Target: flagella cluster protein from Halorientalis, possibly a single domain of it: MEGYDELVSSLTPRQESDSVTIHQNTVGLACPACEEPFDNLIVCKDEYNSLELDFAMDLCTATHDGNPLLFTHKH

Starting antibody Fv, with heavy (HC) and light (LC) chains each numbered sequentially: VH: EVKLVESGGGLVKPGGSLKLSCAASGFKLFHHTMSWVRQTPEKRLEWVVSIDYAGNSNYLDSVKGRFTVSRDNARNILYLQMTSLRSEDTAMYFCARNFTNPRESSAFGDVWGAGTSVTVSS VL: DVLMTQTPLSLPVSLGDQASISCRSSQTLLDSRGNTNLDWFLQKPGQSPKLLIYKVSNRFSGVPDRFSGSGSGTDFTLKISRVEAEDLGVYYCFQKLQNSRTFGGGTKLEIK

Co-folded model of the target and the binder:
Amino acid sequence: MEGYDELVSSLTPRQESDSVTIHQNTVGLACPACEEPFDNLIVCKDEYNSLELDFAMDLCTATHDGNPLLFTHKH
Amino acid sequence: EVKLVESGGGLVKPGGSLKLSCAASGFKLFHHTMSWVRQTPEKRLEWVVSIDYAGNSNYLDSVKGRFTVSRDNARNILYLQMTSLRSEDTAMYFCARNFTNPRESSAFGDVWGAGTSVTVSS
Amino acid sequence: DVLMTQTPLSLPVSLGDQASISCRSSQTLLDSRGNTNLDWFLQKPGQSPKLLIYKVSNRFSGVPDRFSGSGSGTDFTLKISRVEAEDLGVYYCFQKLQNSRTFGGGTKLEIK
């Protein structure tokens, strides 16, 4: 994904663990998949990833260097 | 103050090349999908190309392979490299910004430049 | 590609009249997320286009409430309840659907 480093540097870090990094979109960036603003970027660090979602939400997906990227949207 | 200023237009012969620039101020270019839009002498508006921060670009079919959009985020400048120019490419070229709002959504064209004129003629 | 047909091409009015401008698409503009990206622009003489209405009916910031947009599917309307001198110019509709982005041909609002 082009522009990944600048994307991440533009977002607000919310959570970092061994398995995931979560960044909040506090600047209103558009999702590269759907062109609507996204809420959070989730960067999955593991070869296999499992996420538990507490609410209904829409997900757009991308990859960067083999890592899944999830752009979350309010449903 | 949010502002877009186009430059680099001029008179060129068919088959020639031009590189247009759009200098942005008052906002970070990276944060927005940016577009080039042209207006023909007949006053028809044609969307030419857009580019987002991820490098996704989408071109008008008639310019695909001849025009290349790019940007320099450090200098806050959007570019349009035009090659193999044809008479039908004669137009006023505008750059435009997508409106984005975390609570609402995005829409095309909340800020436009004044345009730069391109004439392709023998 | 999605074709946008705009009518009328010219709309002569007296100041204070109501004006109505139509835009029709060659296919539905309702996307898979439930959005309809149909926008309206005004280009005054010697100026660049200015956004008036986005997503069918949302007035952009600073746009007077005498402007309203409506419609769905393939048929859309811009209404001006009382035309003022600053409303004169060319109105364009614009659609975004997947990779397609096209303008209508324009409607010139001018004084009788």
């Amino acid at each position: 994904m082009e522009g990944y480093d600048e994307l991440v540097s533009s977002l607000t870090p919310r959570q970092e663990s061994d398995s995931v990094t979560i960044h909040q979109n506090t600047v209103g960036l558009a999702c590269p998949a759907c062109e609507e603003p996204f809420d959070n970027l989730i960067v999955c660090k593991d070869e296999y990833n499992s996420l538990e979602l507490d609410f209904a939400m829409d997900l757009c997906t991308a990859t960067h260097d083999g890592n899944p990227l999830l752009f979350t949207h309010k449903h | 103050e949010v502002k877009l200023v186009e430059s680099g237009g001029g008179l060129v012969k068919p088959g020639g090349s031009l590189k247009l620039s759009c200098a942005a101020s008052g906002f970070k270019l990276f944060h927005h999908t940016m577009s080039w839009v042209r207006q023909t002498p007949e006053k028809r508006l044609e969307w030419v190309v857009s580019i987002d921060y991820a490098g996704n670009s989408n071109y008008l079919d008639s310019v695909k392979g001849r025009f290349t959009v790019s940007r320099d985020n450090a200098r806050n400048i959007l570019y349009l490299q035009m090659t193999s120019l044809r008479s039908e490419d004669t137009a006023m070229y505008f750059c435009a910004r997508n409106f984005t709002n975390p609570r609402e959504s995005s829409a095309f064209g909340d800020v436009w430049g004044a345009g730069t004129s391109v004439t392709v003629s023998s | 590609d999605v074709l946008m047909t705009q009518t009328p091409l010219s709309l002569p009015v007296s100041l204070g009249d109501q004006a109505s401008i139509s835009c029709r698409s060659s296919q539905t503009l309702l996307d898979s997320r439930g959005n309809t990206n149909l926008d309206w622009f005004l280009q005054k003489p010697g100026q660049s286009p200015k956004l008036l209405i986005y997503k069918v009916s949302n007035r952009f910031s600073g746009v007077p409430d005498r402007f309203s947009g409506s419609g769905s599917g393939t048929d859309f309307t811009l209404k001006i309840s009382r035309v003022e001198a600053e409303d004169l110019g060319v109105y364009y509709c614009f659609q975004k659907l997947q990779n397609s982005r096209t303008f209508g041909g324009g409607t010139k609002l001018e004084i009788k």

All structures and binding effects here are computed, not measured, and may be mistaken.

## Candidate 1

The HC T100S and S105G variant shows improved predicted binding and becomes the parent. In CDR-H3, serine keeps threonine's hydrogen bond to the target's G28 backbone, while position 105 still only grazes target E36 and P37. HC A54 gains a backbone hydrogen bond with target E2. Smaller side chains may let the loop settle more easily, though neither swap is tested alone.

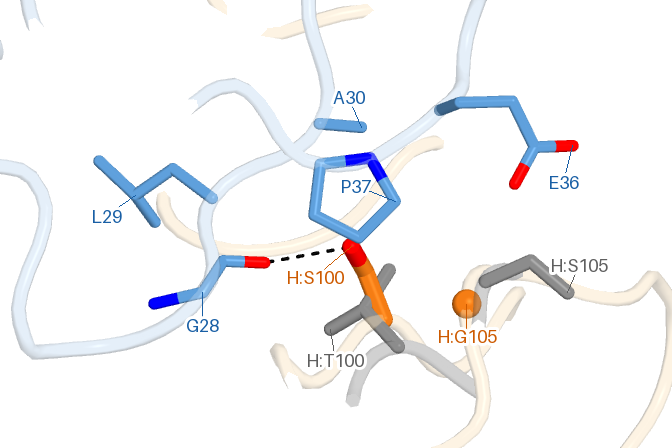
HC T100S and S105G near target G28, E36 and P37, with old side chains gray, new ones orange and target residues blue. In every panel, a dashed line is a polar contact in that particular model; the discussion ignores those that don't recur across predictions.

## Candidate 2

In the modelling, HC S106Y with LC K55N appears to compromise binding severely, leaving no reliable docked structure. In the parent, HC S106 hydrogen-bonds to the target's E35 backbone and to E36, and LC K55 forms a salt bridge with E36. Adding bulk and removing a positive charge probably both sit badly against this acidic loop.

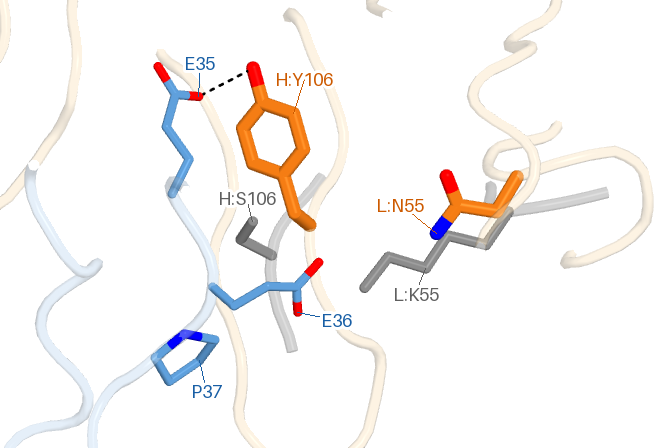
HC S106Y and LC K55N with target E35, E36 and P37.

## Candidate 3

Following HC F30V, Y53L and S100N, predicted binding is sharply reduced, and the binder cannot be placed with confidence. The parent's F30 rests against target G3, E6 and L7, while its Y53 touches L7 and hydrogen-bonds to the A30 backbone. Smaller aliphatic residues may leave this surface poorly covered, but asparagine could equally disturb the bond to target G28.

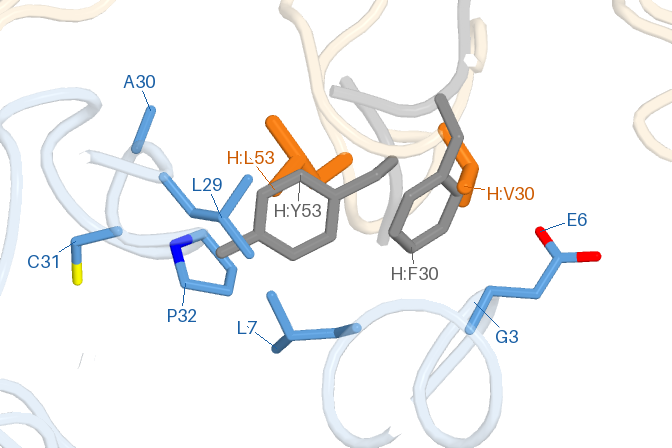
HC Y53L and F30V near target G3, E6, L7, A30 and P32.

## Candidate 4

Against the target, the HC S100D and LC K96R form is predicted to perform far worse than the parent, with no dependable pose. Aspartate replaces the hydroxyl that bonds to target G28 and brings negative charge toward an acidic protein. Arginine keeps the charge of LC K96, which pairs with target E35, but changes its shape. Either could be responsible.

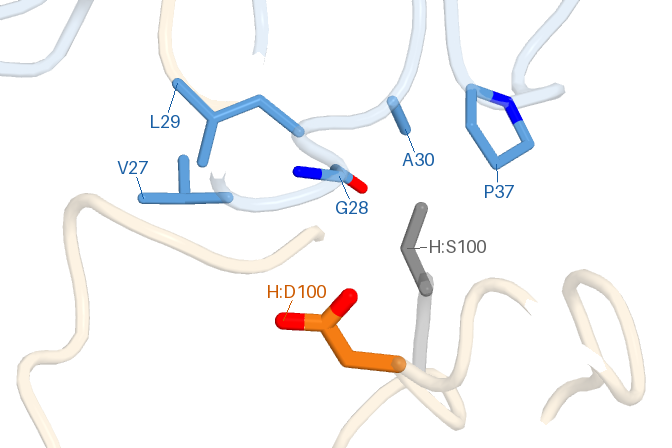
HC S100D, laid onto the parent's pose, near target G28, A30 and P37.

## Candidate 5

The HC G55S and S100T variant shows greatly reduced predicted binding and no trustworthy placement. The parent's G55, in CDR-H2, only brushes target E2, and its S100 bonds to target G28. Threonine made that same bond in the starting design, so the contacts do not explain a loss this large.

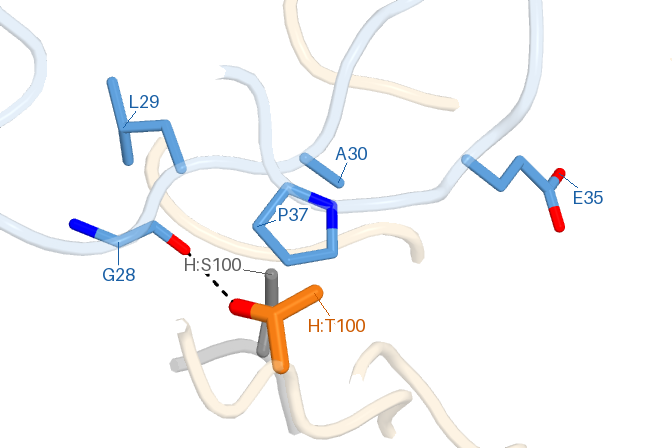
HC S100T near target G28, A30 and E35.

## Candidate 6

By prediction, HC S100V with G105H appears to compromise binding. Valine lies against target G28 and P37 but has no hydroxyl for the backbone hydrogen bond, and HC P102 loses its hold on G28. Histidine adds little contact. HC E104 gains a salt bridge to target K74 but also approaches the like-charged D39. Nonpolar contact seems a poor substitute for the lost bond, and the parent stays.

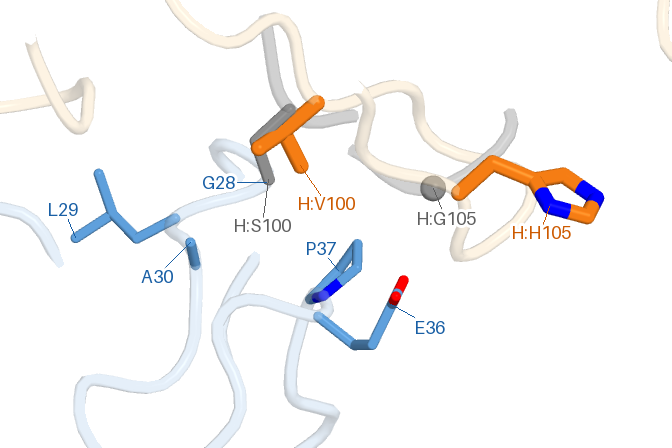
HC S100V and G105H near target G28, E36 and P37.

## Candidate 7

Following HC T33I, D52N and N101K, predicted binding is enhanced, and this candidate becomes the parent. Isoleucine in CDR-H1 reaches target A30 and E35, where threonine had no lasting contact. Asparagine sits against target P32 and hydrogen-bonds to its backbone, plausibly because an amide can donate a hydrogen where charged aspartate cannot. Lysine stays at the margin, although the more positive overall charge may help.

HC Y53, S100 and S106 also gain contact with target P32, A30 and E36 respectively, while the HC A54 bond to target E2 disappears. The credit belongs to the swaps as a group.

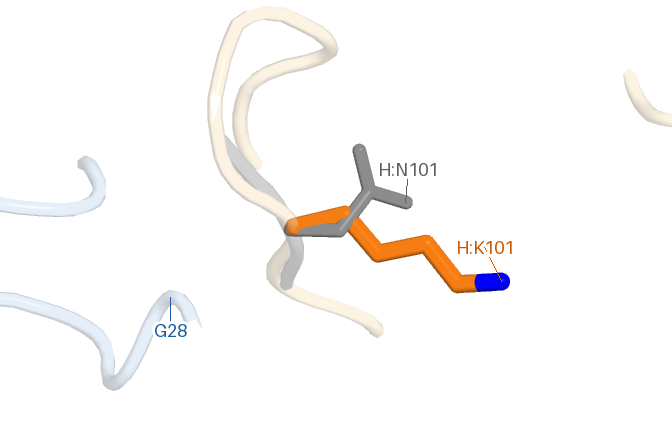
HC N101K beside target G28.

## Candidate 8

Against the target, the HC P102Y and LC K96G form is expected to perform worse than the parent. Proline fits against target V27 and G28, whereas the larger tyrosine merely skims the area. Glycine gives up the salt bridge to target E35, and HC S100 loses contact with A30. A new hydrogen bond from LC R33 to target H73 apparently cannot compensate.

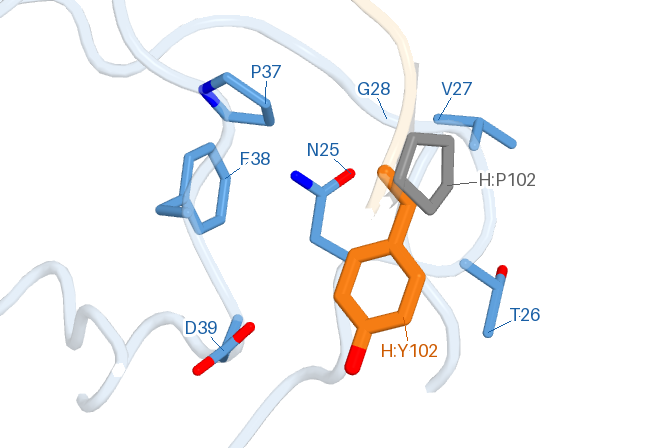
HC P102Y near target N25, V27, G28, P37 and D39.

## Candidate 9

The HC G55T and LC R101E variant shows reduced predicted binding. Threonine gains a hydrogen bond and close contact with target E2. However, the charge reversal in CDR-L3 removes a salt bridge to target E35, and HC S106 sits less snugly against E36. The lost charge pairing is the likelier cause.

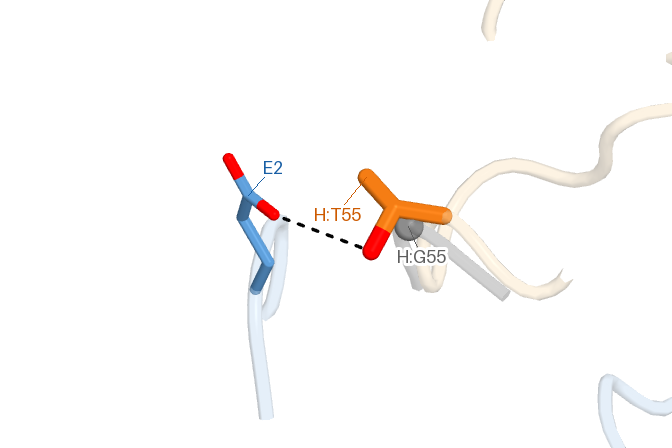
HC G55T beside target E2.

## Candidate 10

In the modelling, HC S100T with G105S, which restores both starting residues, appears to compromise binding. Threonine here loses both the hydrogen bond to target G28 and the close fit with A30. Serine 105 remains peripheral, and HC Y53 picks up target M1. This supports the serine and glycine pair again, without separating their effects.

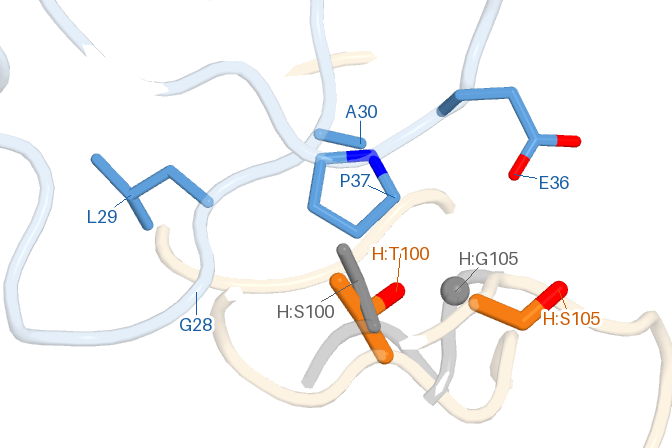
HC S100T and G105S near target G28, A30, E36 and P37.

## Candidate 11

Following HC Y53F and G55S, predicted binding is enhanced, giving a new parent. Phenylalanine forfeits the hydrogen bond to target A30 but keeps L7 and P32 and adds M1, suggesting that the ring matters more than the hydroxyl. Serine hydrogen-bonds to target E2. HC S100 and S106 lose some packing against target A30 and E36. G55S was also in candidate 5, so its effect depends on context or the other swap drove that loss.

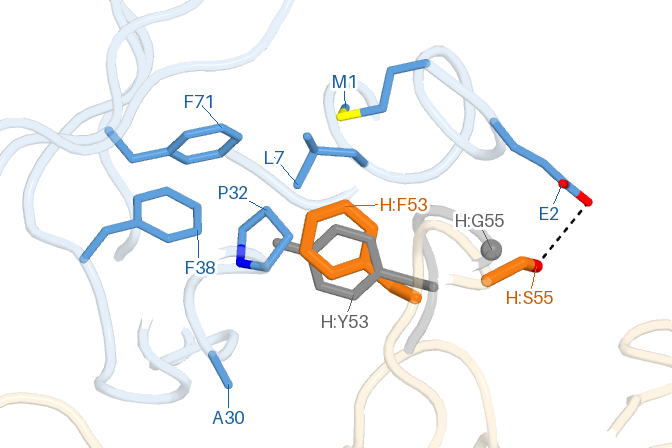
HC Y53F and G55S near target M1, E2, L7, A30 and P32.

## Candidate 12

Against the target, the HC L29F and E104V form is predicted to perform better than the parent and replaces it. Neither position holds a steady contact before or after, though HC H31 now rests against target V27. The benefit may be indirect: phenylalanine could reshape CDR-H1, and valine removes a negative charge from CDR-H3.

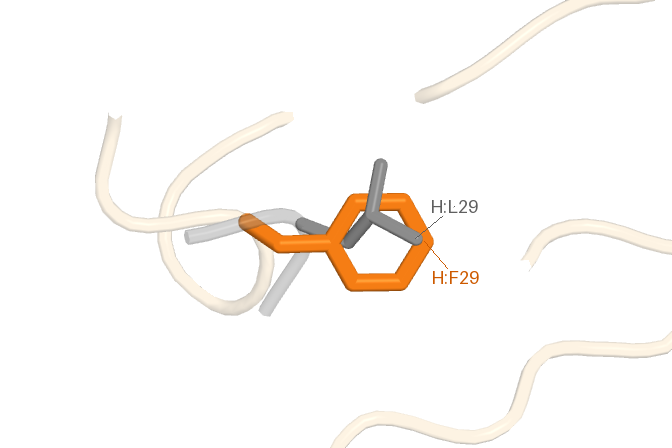
HC L29F, with no target residue close enough to draw.

## Candidate 13

The HC S100F, HC G105E and LC R33G variant shows much weaker predicted binding and docks differently. Phenylalanine leaves target G28 and lands on S50 and E52, while glutamate finds no stable partner. Glycine abandons LC R33's salt bridge with target D58 and its contacts with C34 and H73. A bulky ring, an added acid and a lost anchor could each contribute to the move.

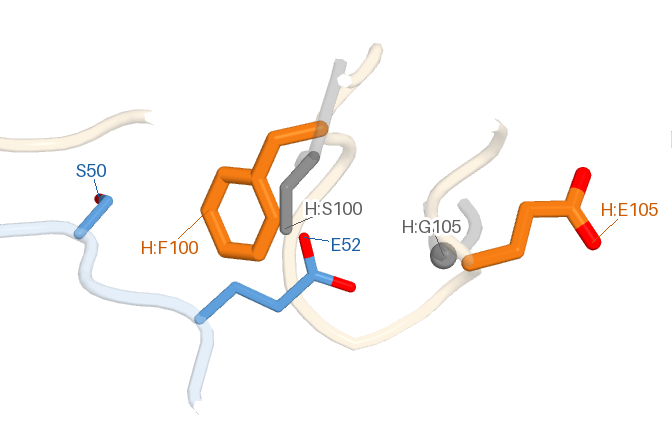
HC S100F and G105E with target S50 and E52, the parent laid onto the new pose.

## Candidate 14

By prediction, HC F30N with S106K appears to compromise binding badly, and no credible pose emerges. Asparagine removes the ring covering target G3, E6 and L7. Lysine replaces a serine that hydrogen-bonds to target E35 and E36. Its charge suits those glutamates, but, like the earlier tyrosine, it may be too large for this spot.

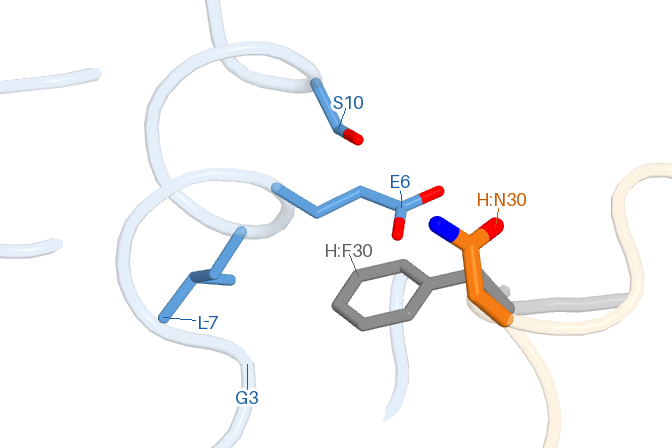
HC F30N, laid onto the parent's pose, near target G3, E6, L7 and S10.

## Candidate 15

Following LC N35I and Q98G, predicted binding is essentially unaltered, and the parent is kept. Isoleucine adds contact with target E36, while position 98 has no regular target contact as either residue. A nonpolar touch on an exposed glutamate may simply be worth little.

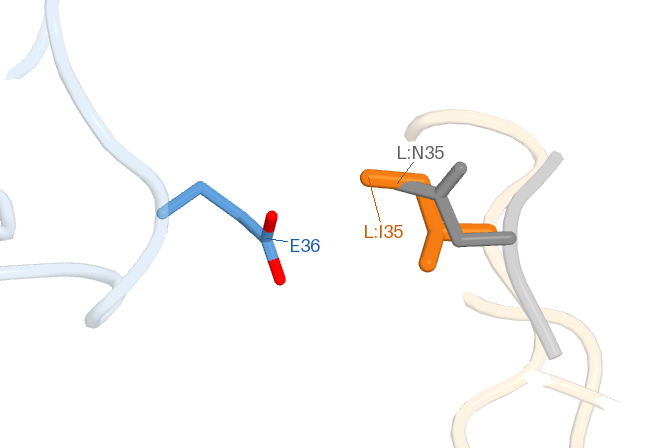
LC N35I beside target E36.

## What the predictions favor

The best design is candidate 12, with a confidently modelled interface and far better predicted binding than the start. It carries HC L29F, T33I, D52N, Y53F, G55S, T100S, N101K, E104V and S105G, with the LC unchanged.

Final sequence: VH: EVKLVESGGGLVKPGGSLKLSCAASGFKFFHHIMSWVRQTPEKRLEWVVSINFASNSNYLDSVKGRFTVSRDNARNILYLQMTSLRSEDTAMYFCARNFSKPRVGSAFGDVWGAGTSVTVSS VL: DVLMTQTPLSLPVSLGDQASISCRSSQTLLDSRGNTNLDWFLQKPGQSPKLLIYKVSNRFSGVPDRFSGSGSGTDFTLKISRVEAEDLGVYYCFQKLQNSRTFGGGTKLEIK

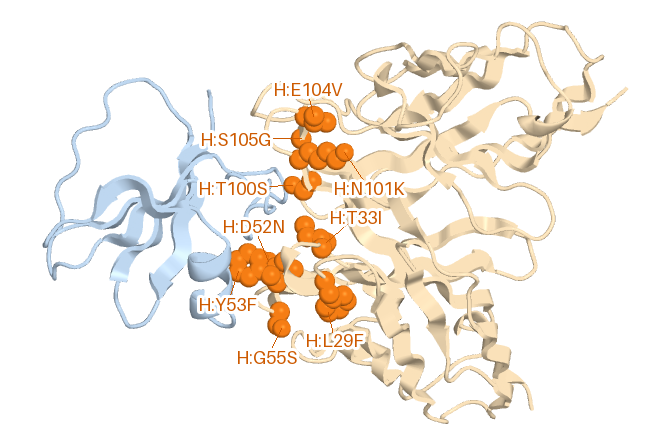
The final complex, with the target pale blue, the binder pale orange and side chains that differ from the start as orange spheres.

Every swap was tested in combination, so preferences at single positions are inferences. On the target's N-terminal side, the predictions favor aromatic rings: HC F30 over G3, E6 and L7, and HC F53 over M1, L7 and P32. Nearby, HC H31 bonds to target S10, and HC S55 to E2.

Along the target's V27 to P32 loop, they favor compact hydrogen-bond donors for the backbone, with HC S100 at G28 and HC N52 at P32. HC I33 and P102 supply nonpolar contact beside them, and glycine at HC 105 accompanies the better designs.

The target's acidic residues appear to want positive partners: LC K96 and R101 for E35, LC K55 for E36, and LC R33 for D58. A small hydroxyl at HC 106 adds hydrogen bonds to E35 and E36.

The predictions argue against replacing serine at HC 100, enlarging HC 102 or 106, dropping the rings at HC 30 or 53, and removing or reversing the LC's positive charges at the interface.